Researcher: The target is a RelE/ParE family toxin of a type II toxin-antitoxin system from Alphaproteobacteria, and the binder is a nanobody. What makes this site hard?

Modeller: It mixes two kinds of surface. Target helices present greasy residues, such as leucines and a phenylalanine, right beside acidic glutamates, with arginines nearby. A binder has to bury oily side chains without stranding charges or polar groups.

Researcher: Here are the sequences, each numbered sequentially along its chain.

Target: MRRRRLVIAPEAEADLVEIEEQLLRVASSRTTNAFLGRIFAFLGGLQTASERGHRRDDIRRRLRIIGFERRLTIAFAVHEDRVDILRVFRAGRDWEAEFDEG
Starting nanobody: QVQLQESGGGLVQAGGSLRLSCAGSGRIINSFLVAWFRQAPGKEREFVSSIRGSGGSTVYRDSVKGRFTIARDNAANAVYLQMNSLKPEDTAVYYCAAFSLTEGKFYWGQGTQVTVSS

The predicted pose of the binder on its target:
Amino acid sequence: MRRRRLVIAPEAEADLVEIEEQLLRVASSRTTNAFLGRIFAFLGGLQTASERGHRRDDIRRRLRIIGFERRLTIAFAVHEDRVDILRVFRAGRDWEAEFDEG
Amino acid sequence: QVQLQESGGGLVQAGGSLRLSCAGSGRIINSFLVAWFRQAPGKEREFVSSIRGSGGSTVYRDSVKGRFTIARDNAANAVYLQMNSLKPEDTAVYYCAAFSLTEGKFYWGQGTQVTVSS
Repeated sequence: MRRRRLVIAPEAEADLVEIEEQLLRVASSRTTNAFLGRIFAFLGGLQTASERGHRRDDIRRRLRIIGFERRLTIAFAVHEDRVDILRVFRAGRDWEAEFDEG
Repeated sequence: QVQLQESGGGLVQAGGSLRLSCAGSGRIINSFLVAWFRQAPGKEREFVSSIRGSGGSTVYRDSVKGRFTIARDNAANAVYLQMNSLKPEDTAVYYCAAFSLTEGKFYWGQGTQVTVSS
């Protein structure tokens, strides 16, 4: 199985921080930690099963979008030897408006 | 395979400070995430703080913001939790945990006792 290096972009790290902080305010530490563990495991799985989700090259080259547990939308890009996690949005967010075409 | 060990716990008076260390047999500073949790008697284990490997982003439980600081020391292959302005409610066993992307799970240390007397 081809394995790609996982790279978490600064914007995606900020997204994950925000999600964790929001969850800690409304859920137990145990529930929050369990959910985060599943998110991180899912992101790690993209290292060996990178070519998943829906391609959205119309928005950004190499962009792919995949949902996680109907709660998150993960934006990532697949390269030859790496997968870049670009953003992590909450479900229902207008994530297309937040990409900078620039 | 990662073995984690916490140190730096002890007894301190309210208002005092302690610095906890988390070190591992592997390269803990290369972990995707390192976090501190704590558990007081009769209570659930609760999140305290975390630091990401990439970019060094940090998260803090609201009740410790401004008092606790998590930091990485690459030369020492360690993560620290500096705890200032300690309160009796901070009394707990503090656990270090590291998330491995390779294994897809957290690895836990054995814990270090922190006791804050009034």

Modeller: One caution covers everything that follows: the structures and the outcomes are both computed by a structure prediction model, and real binding may differ.

Researcher: Take the end of CDR3 first. What happens with F106W, one aromatic for a larger one?

Modeller: This mutant comes out far behind in the prediction, so the starting design remains the incumbent. Binder Phe106 has only a marginal contact with target Asn33 and Gly37 to begin with, and Trp106 has no reliably predicted placement. The larger ring system may simply not fit here.

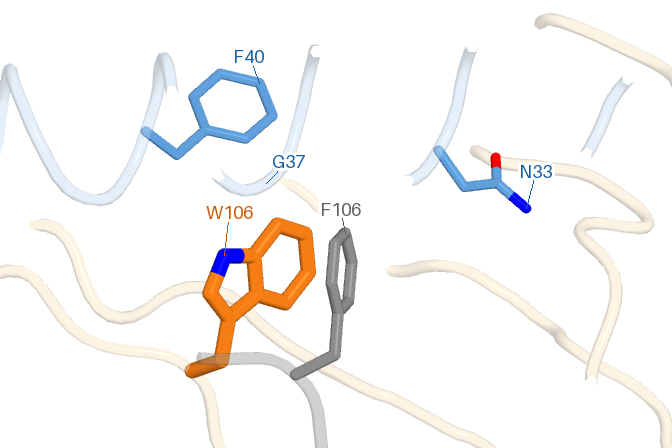
Close-up of F106W, with the old side chain in gray, the new one in orange, and the target's Asn33, Gly37 and Phe40 in blue. Dashes in these pictures mark polar contacts in a single prediction; only those that persist from model to model count as bonds in the text.

Researcher: Now CDR2. S57A removes a hydroxyl near the target's acidic helix. What is the effect?

Modeller: It is computed to be favorable, and S57A becomes the incumbent. That is not obvious from the contacts: Ser57 hydrogen-bonds to target Glu13, while Ala57 only grazes Glu13 and Val17. Elsewhere, binder Glu44 trades its salt bridge with target Arg30 for a hydrogen bond to that residue's backbone, and the backbone of binder Arg45 gains a hydrogen bond to target Asn33. None of this clearly accounts for the gain.

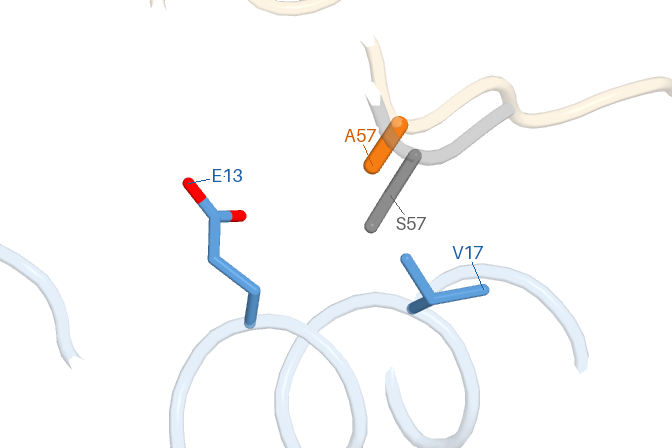
Close-up of S57A beside the target's Glu13 and Val17.

Researcher: Back in CDR3, F99W also enlarges an aromatic. How does it fare?

Modeller: The mutant is predicted to be strongly damaging, and the S57A design stays the incumbent. Phe99 lies against target Phe40 and Ala41, whereas the model finds no dependable position for Trp99. Excess size is a plausible reason.

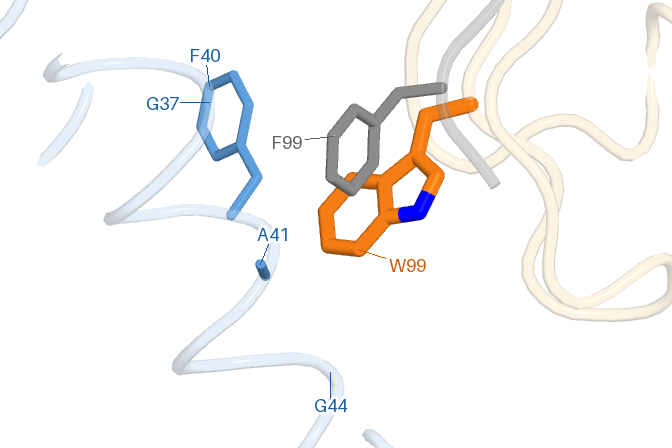
Close-up of F99W, laid onto the earlier design's pose, near the target's Gly37, Phe40, Ala41 and Gly44.

Researcher: In CDR2, R52F swaps a positive charge for an aromatic ring, close to target glutamates. Is that a good trade?

Modeller: The predicted effect is positive, and R52F joins S57A in the incumbent. Arg52 forms salt bridges with target Glu13 and Glu20 and also touches Phe40. Phe52 gives up those charge pairs but lies against Glu13, Leu16, Val17 and Phe40. Burying a ring among these greasy residues probably repays the lost charges. The surroundings shift too: binder Ser50 gains a hydrogen bond to Glu20, while binder Lys65 loses a salt bridge with Glu21.

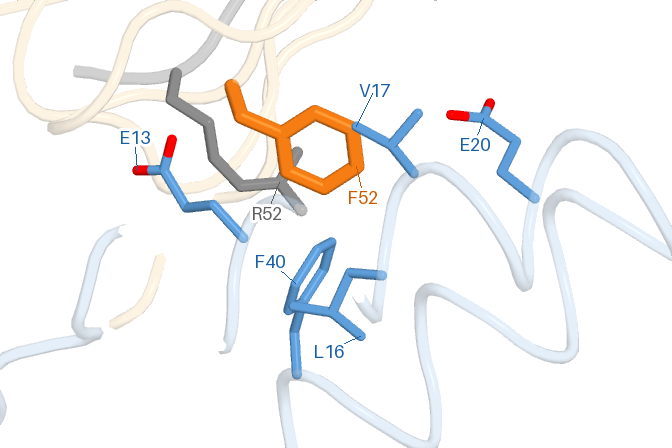
Close-up of R52F among the target's Glu13, Leu16, Val17, Glu20 and Phe40.

Researcher: Three residues along CDR2, what does G55E do? It puts an acid where there was no side chain.

Modeller: It is predicted to destabilize the complex severely, so the incumbent is unchanged. Gly55 offers its backbone to target Glu13 in a hydrogen bond, and Glu55 has no confidently modelled placement. A second negative charge next to Glu13 would be expected to repel it.

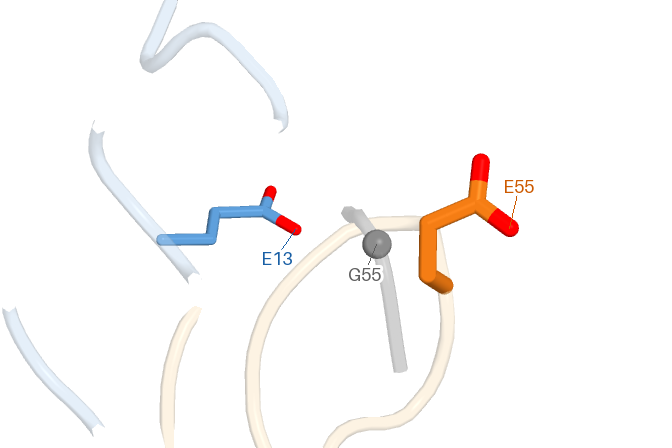
Close-up of G55E facing the target's Glu13.

Researcher: In CDR1, F32Y adds only a hydroxyl. Does the ring tolerate it?

Modeller: Not well: the mutant comes out behind, and Phe32 is kept. The phenylalanine touches target Leu6, Ile8 and Phe40. Tyr32 keeps Ile8 and Phe40, loses Leu6, and gains both contact and a hydrogen bond with Glu13. Meanwhile binder Phe99 loses its contacts with target Gly37 and Ala41. The likely reading is that a polar group in this greasy setting costs more than its new hydrogen bond returns.

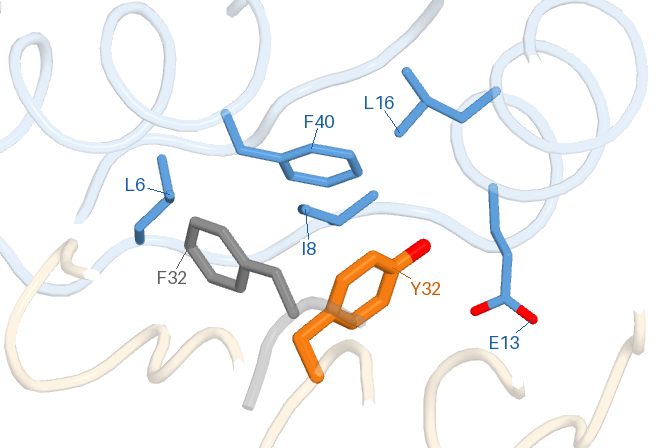
Close-up of F32Y with the target's Leu6, Ile8, Glu13, Leu16 and Phe40.

Researcher: Next is a CDR3 residue with no steady target contact, Thr102. What does T102D bring?

Modeller: This change is predicted to stabilize the complex, and it is carried forward alongside S57A and R52F. Asp102 forms a salt bridge with target Arg3, a natural pairing of opposite charges that threonine cannot make. Binder Leu101, next door, also gains a contact with target Gly44.

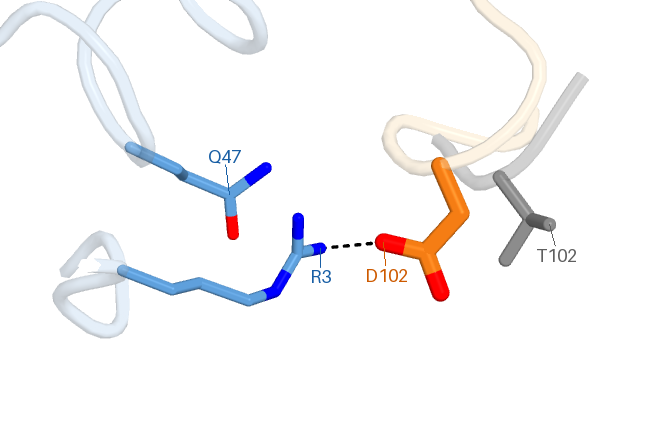
Close-up of T102D near the target's Arg3 and Gln47.

Researcher: Could a large aromatic use the same spot? I mean D102W.

Modeller: It is computed to be highly unfavorable, so Asp102 stays. Trp102 still lies against target Arg3, and its backbone hydrogen-bonds there, but the salt bridge is gone. Binder Phe99 also loses Gly37, and binder Phe106 loses Asn33. Losing the negative charge opposite an arginine is probably part of the cost.

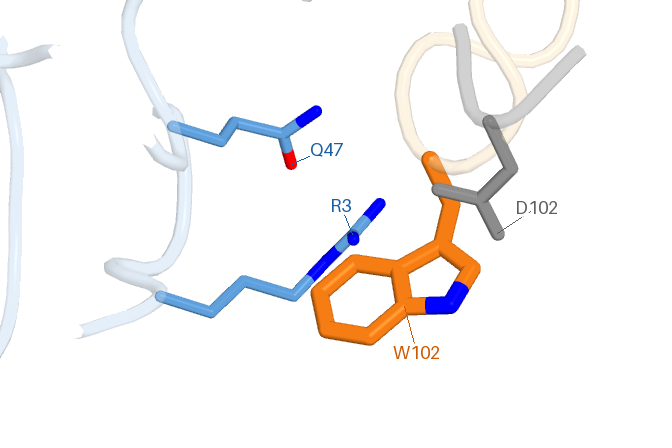
Close-up of D102W near the target's Arg3 and Gln47.

Researcher: Return to position 52. F52L keeps the side chain greasy but drops the ring. Is greasiness enough?

Modeller: Apparently not, since this mutant falls far behind the incumbent, which keeps Phe52. Leu52 holds on to target Leu16 and Phe40 but no longer reaches Glu13 or Val17. Binder Ser54 also loses its hydrogen bond to the backbone of target Ile8. The smaller side chain seems to cover too little of the surface.

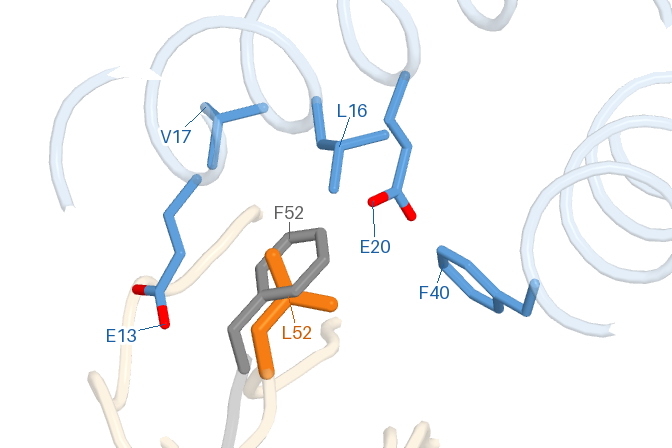
Close-up of F52L among the target's Glu13, Leu16, Val17, Glu20 and Phe40.

Researcher: And at position 99, does F99Y behave differently from the tryptophan tried there?

Modeller: The outcome is similar: F99Y is predicted to be very damaging, and Phe99 remains. In the incumbent, Phe99 touches target Gly37, Phe40 and Ala41. Tyr99 keeps only Phe40 in packing, though it adds a hydrogen bond to the backbone of Ala41. As at position 32, an added hydroxyl probably sits poorly in greasy surroundings, even with a hydrogen-bonding partner.

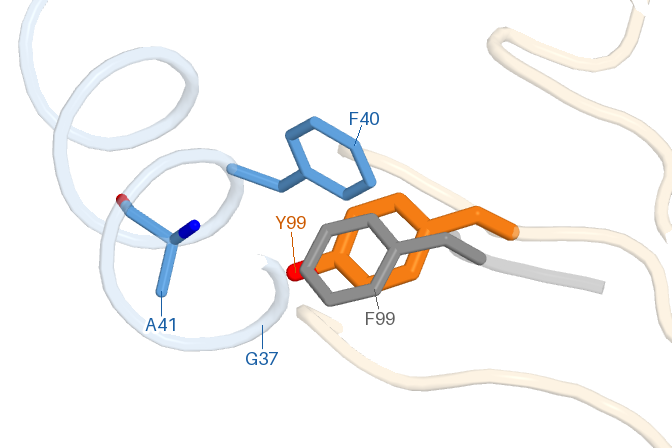
Close-up of F99Y with the target's Gly37, Phe40 and Ala41.

Researcher: What about A57V, which builds the small CDR2 residue back up with a greasy branch?

Modeller: The predicted effect is strongly negative, and Ala57 stays. In the incumbent, Ala57 sits against target Glu13 and hydrogen-bonds to it through its backbone. Val57 shifts to Val17 and loses that hydrogen bond, while binder Phe52 loses its contact with Glu13. The extra bulk may push this stretch of CDR2 out of place.

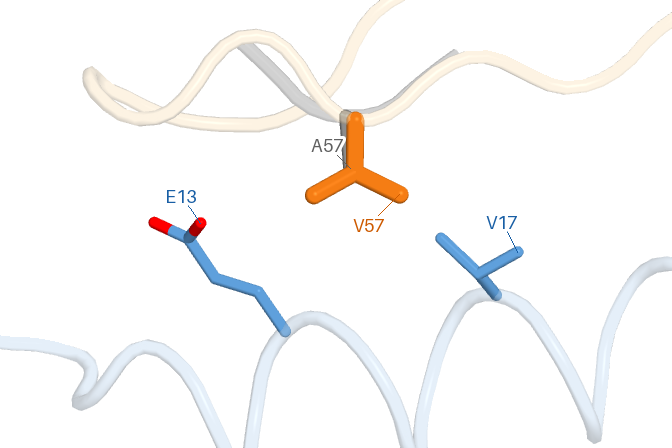
Close-up of A57V beside the target's Glu13 and Val17.

Researcher: Its neighbor is another glycine. Does G56K gain from a positive charge near Glu13?

Modeller: It makes almost no difference in the prediction. The change is tolerated but not adopted, so Gly56 stays in the incumbent. Lys56 finds no steady target contact, so the hoped-for charge pair never appears. The backbone hydrogen bonds from Gly55 and Gly56 to target Glu13 disappear, but the backbones of binder Gly53 and Ser54 make new ones to the same residue. That replacement may be why the result is level.

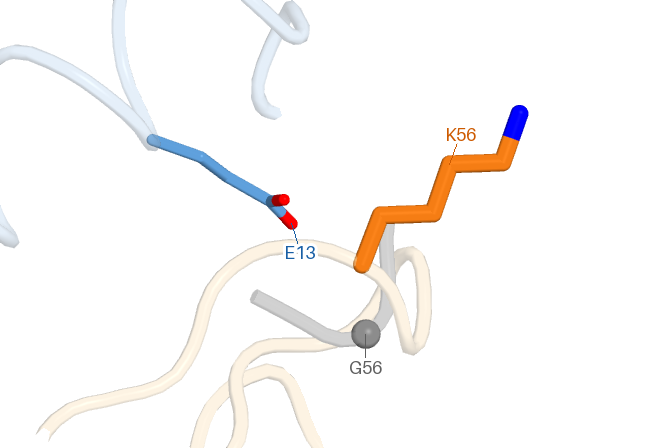
Close-up of G56K facing the target's Glu13.

Researcher: V59A trims a greasy side chain at the far end of CDR2. What does the trimming cost?

Modeller: Next to nothing: V59A comes out level with the incumbent, which keeps Val59. Ala59 still touches the same target residues as valine did, Val17, Glu20 and Glu21. That suggests the valine's extra bulk adds little here. Some framework contacts rearrange, with binder Phe47 losing Glu20 and gaining Leu36.

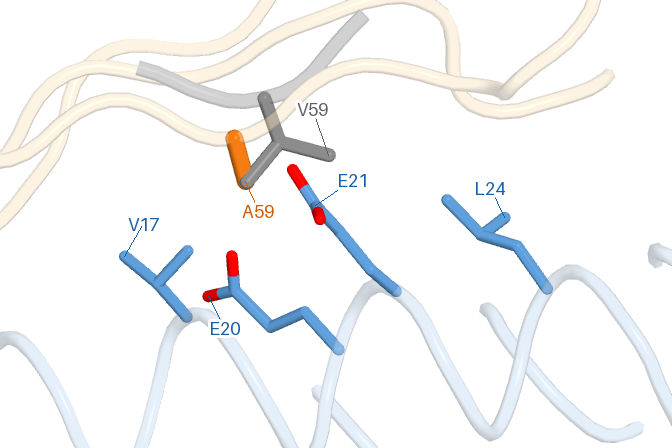
Close-up of V59A near the target's Val17, Glu20, Glu21 and Leu24.

Researcher: Position 52 again, now with a charge: F52D?

Modeller: This one is predicted to be severely damaging, and Phe52 is retained. The ring's contacts with target Glu13, Leu16, Val17 and Phe40 have no counterpart, because Asp52 is not placed with any confidence. An acid is both small and likely to be repelled by the nearby glutamates.

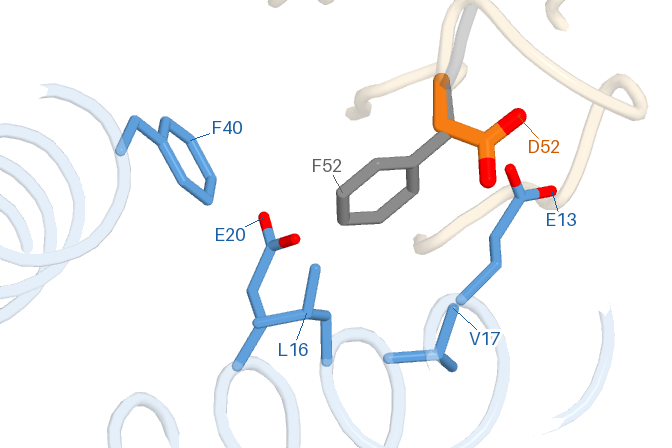
Close-up of F52D, laid onto the earlier design's pose, among the target's Glu13, Leu16, Val17, Glu20 and Phe40.

Researcher: In CDR1, F32M stays greasy and avoids the polar group that tyrosine brought. Is it a fair substitute?

Modeller: It is computed to be far less favorable than Phe32, so the incumbent holds. Phe32 lies against target Ile8, Leu16 and Phe40, while Met32 keeps no steady contact with the target at all. Methionine is greasy but has no ring, and the flat aromatic face appears to matter here.

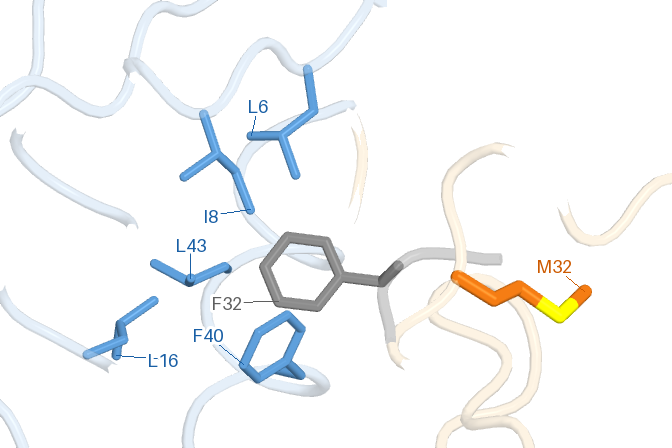
Close-up of F32M with the target's Leu6, Ile8, Leu16, Phe40 and Leu43.

Researcher: One more at 52: F52V, smaller still than leucine.

Modeller: The mutant lands far behind, and Phe52 is kept. No trustworthy placement emerges for Val52, so its contacts cannot be read. Like leucine, it is greasy but lacks the ring's reach, which is the likeliest explanation.

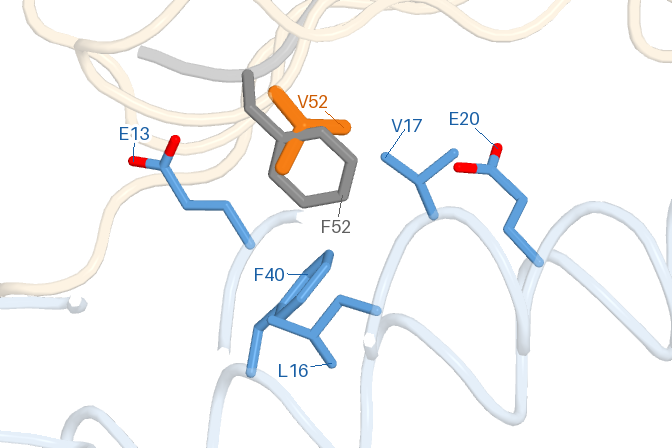
Close-up of F52V among the target's Glu13, Leu16, Val17, Glu20 and Phe40.

Researcher: And F99L, which removes the ring at 99 without adding polarity?

Modeller: It is predicted to be disadvantageous, though less drastically than tyrosine or tryptophan, and Phe99 stays. Leu99 keeps target Phe40 but loses Gly37 and Ala41, as expected of a smaller side chain. Binder Leu33 also loses Phe40, and binder Asp102 loses its salt bridge with Arg3, so the harm extends beyond this residue.

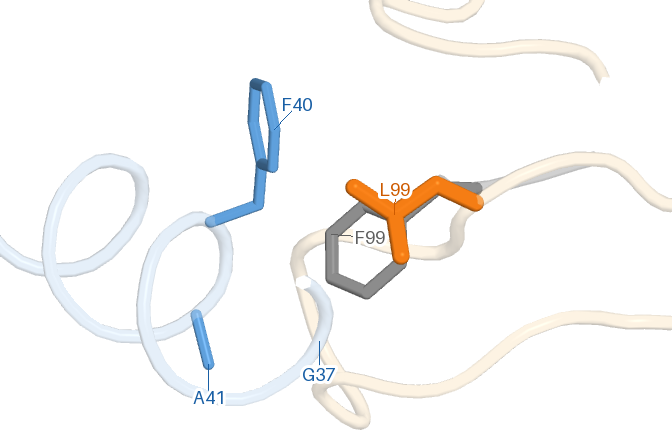
Close-up of F99L with the target's Gly37, Phe40 and Ala41.

Researcher: Last, S54R in CDR2 offers a long positive side chain near Glu13. Does it pair up?

Modeller: No; S54R is predicted to weaken the complex, and Ser54 stays. Serine's side chain hydrogen-bonds to the backbone of target Ile8. Arg54 loses that bond and makes only slight contact with Glu13, and binder Leu101 loses Gly44. Arginine is perhaps too large for a place that suits a small polar residue.

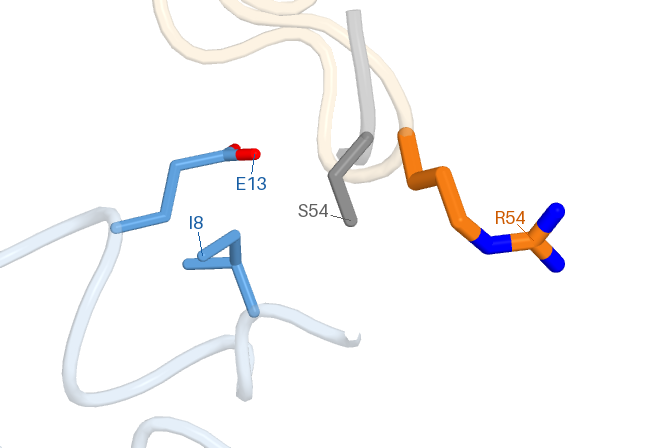
Close-up of S54R near the target's Ile8 and Glu13.

Researcher: So which design stands at the end?

Modeller: The one carrying S57A, R52F and T102D, which is predicted to be far better than the starting nanobody.

Final design: QVQLQESGGGLVQAGGSLRLSCAGSGRIINSFLVAWFRQAPGKEREFVSSIFGSGGATVYRDSVKGRFTIARDNAANAVYLQMNSLKPEDTAVYYCAAFSLDEGKFYWGQGTQVTVSS

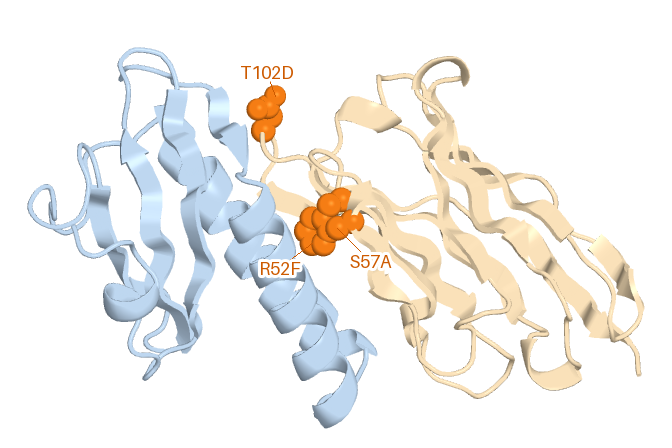
The whole final complex, with the target in pale blue, the binder in pale orange, and the side chains that differ from the start as orange spheres.

Researcher: What does this target want from a binder?

Modeller: Above all, the predictions favor phenylalanine at three binder positions, 32, 52 and 99, which gather around target Phe40. Smaller greasy side chains fall behind at each one, and so does tyrosine at 32 and 99, the two places it is tried. Tryptophan also fails at 99, and at 106, where phenylalanine is again the better choice. So the advice is a ring of the right size, without added polarity.

Researcher: And around the charges?

Modeller: Opposite target Arg3, an acid at position 102 is favored over both threonine and tryptophan. Near target Glu13, added charge does not help: an acid at 55 is heavily penalized, lysine at 56 is merely neutral, and arginine at 54 is worse than serine. At 52, a ring even outdoes an arginine that has salt bridges. This stretch of CDR2 seems to work best when it stays slim, with glycine at 55, a small polar serine at 54 and alanine at 57, where both serine and valine score lower. Why alanine beats serine remains unclear. Position 59 is more forgiving, since valine and alanine come out level.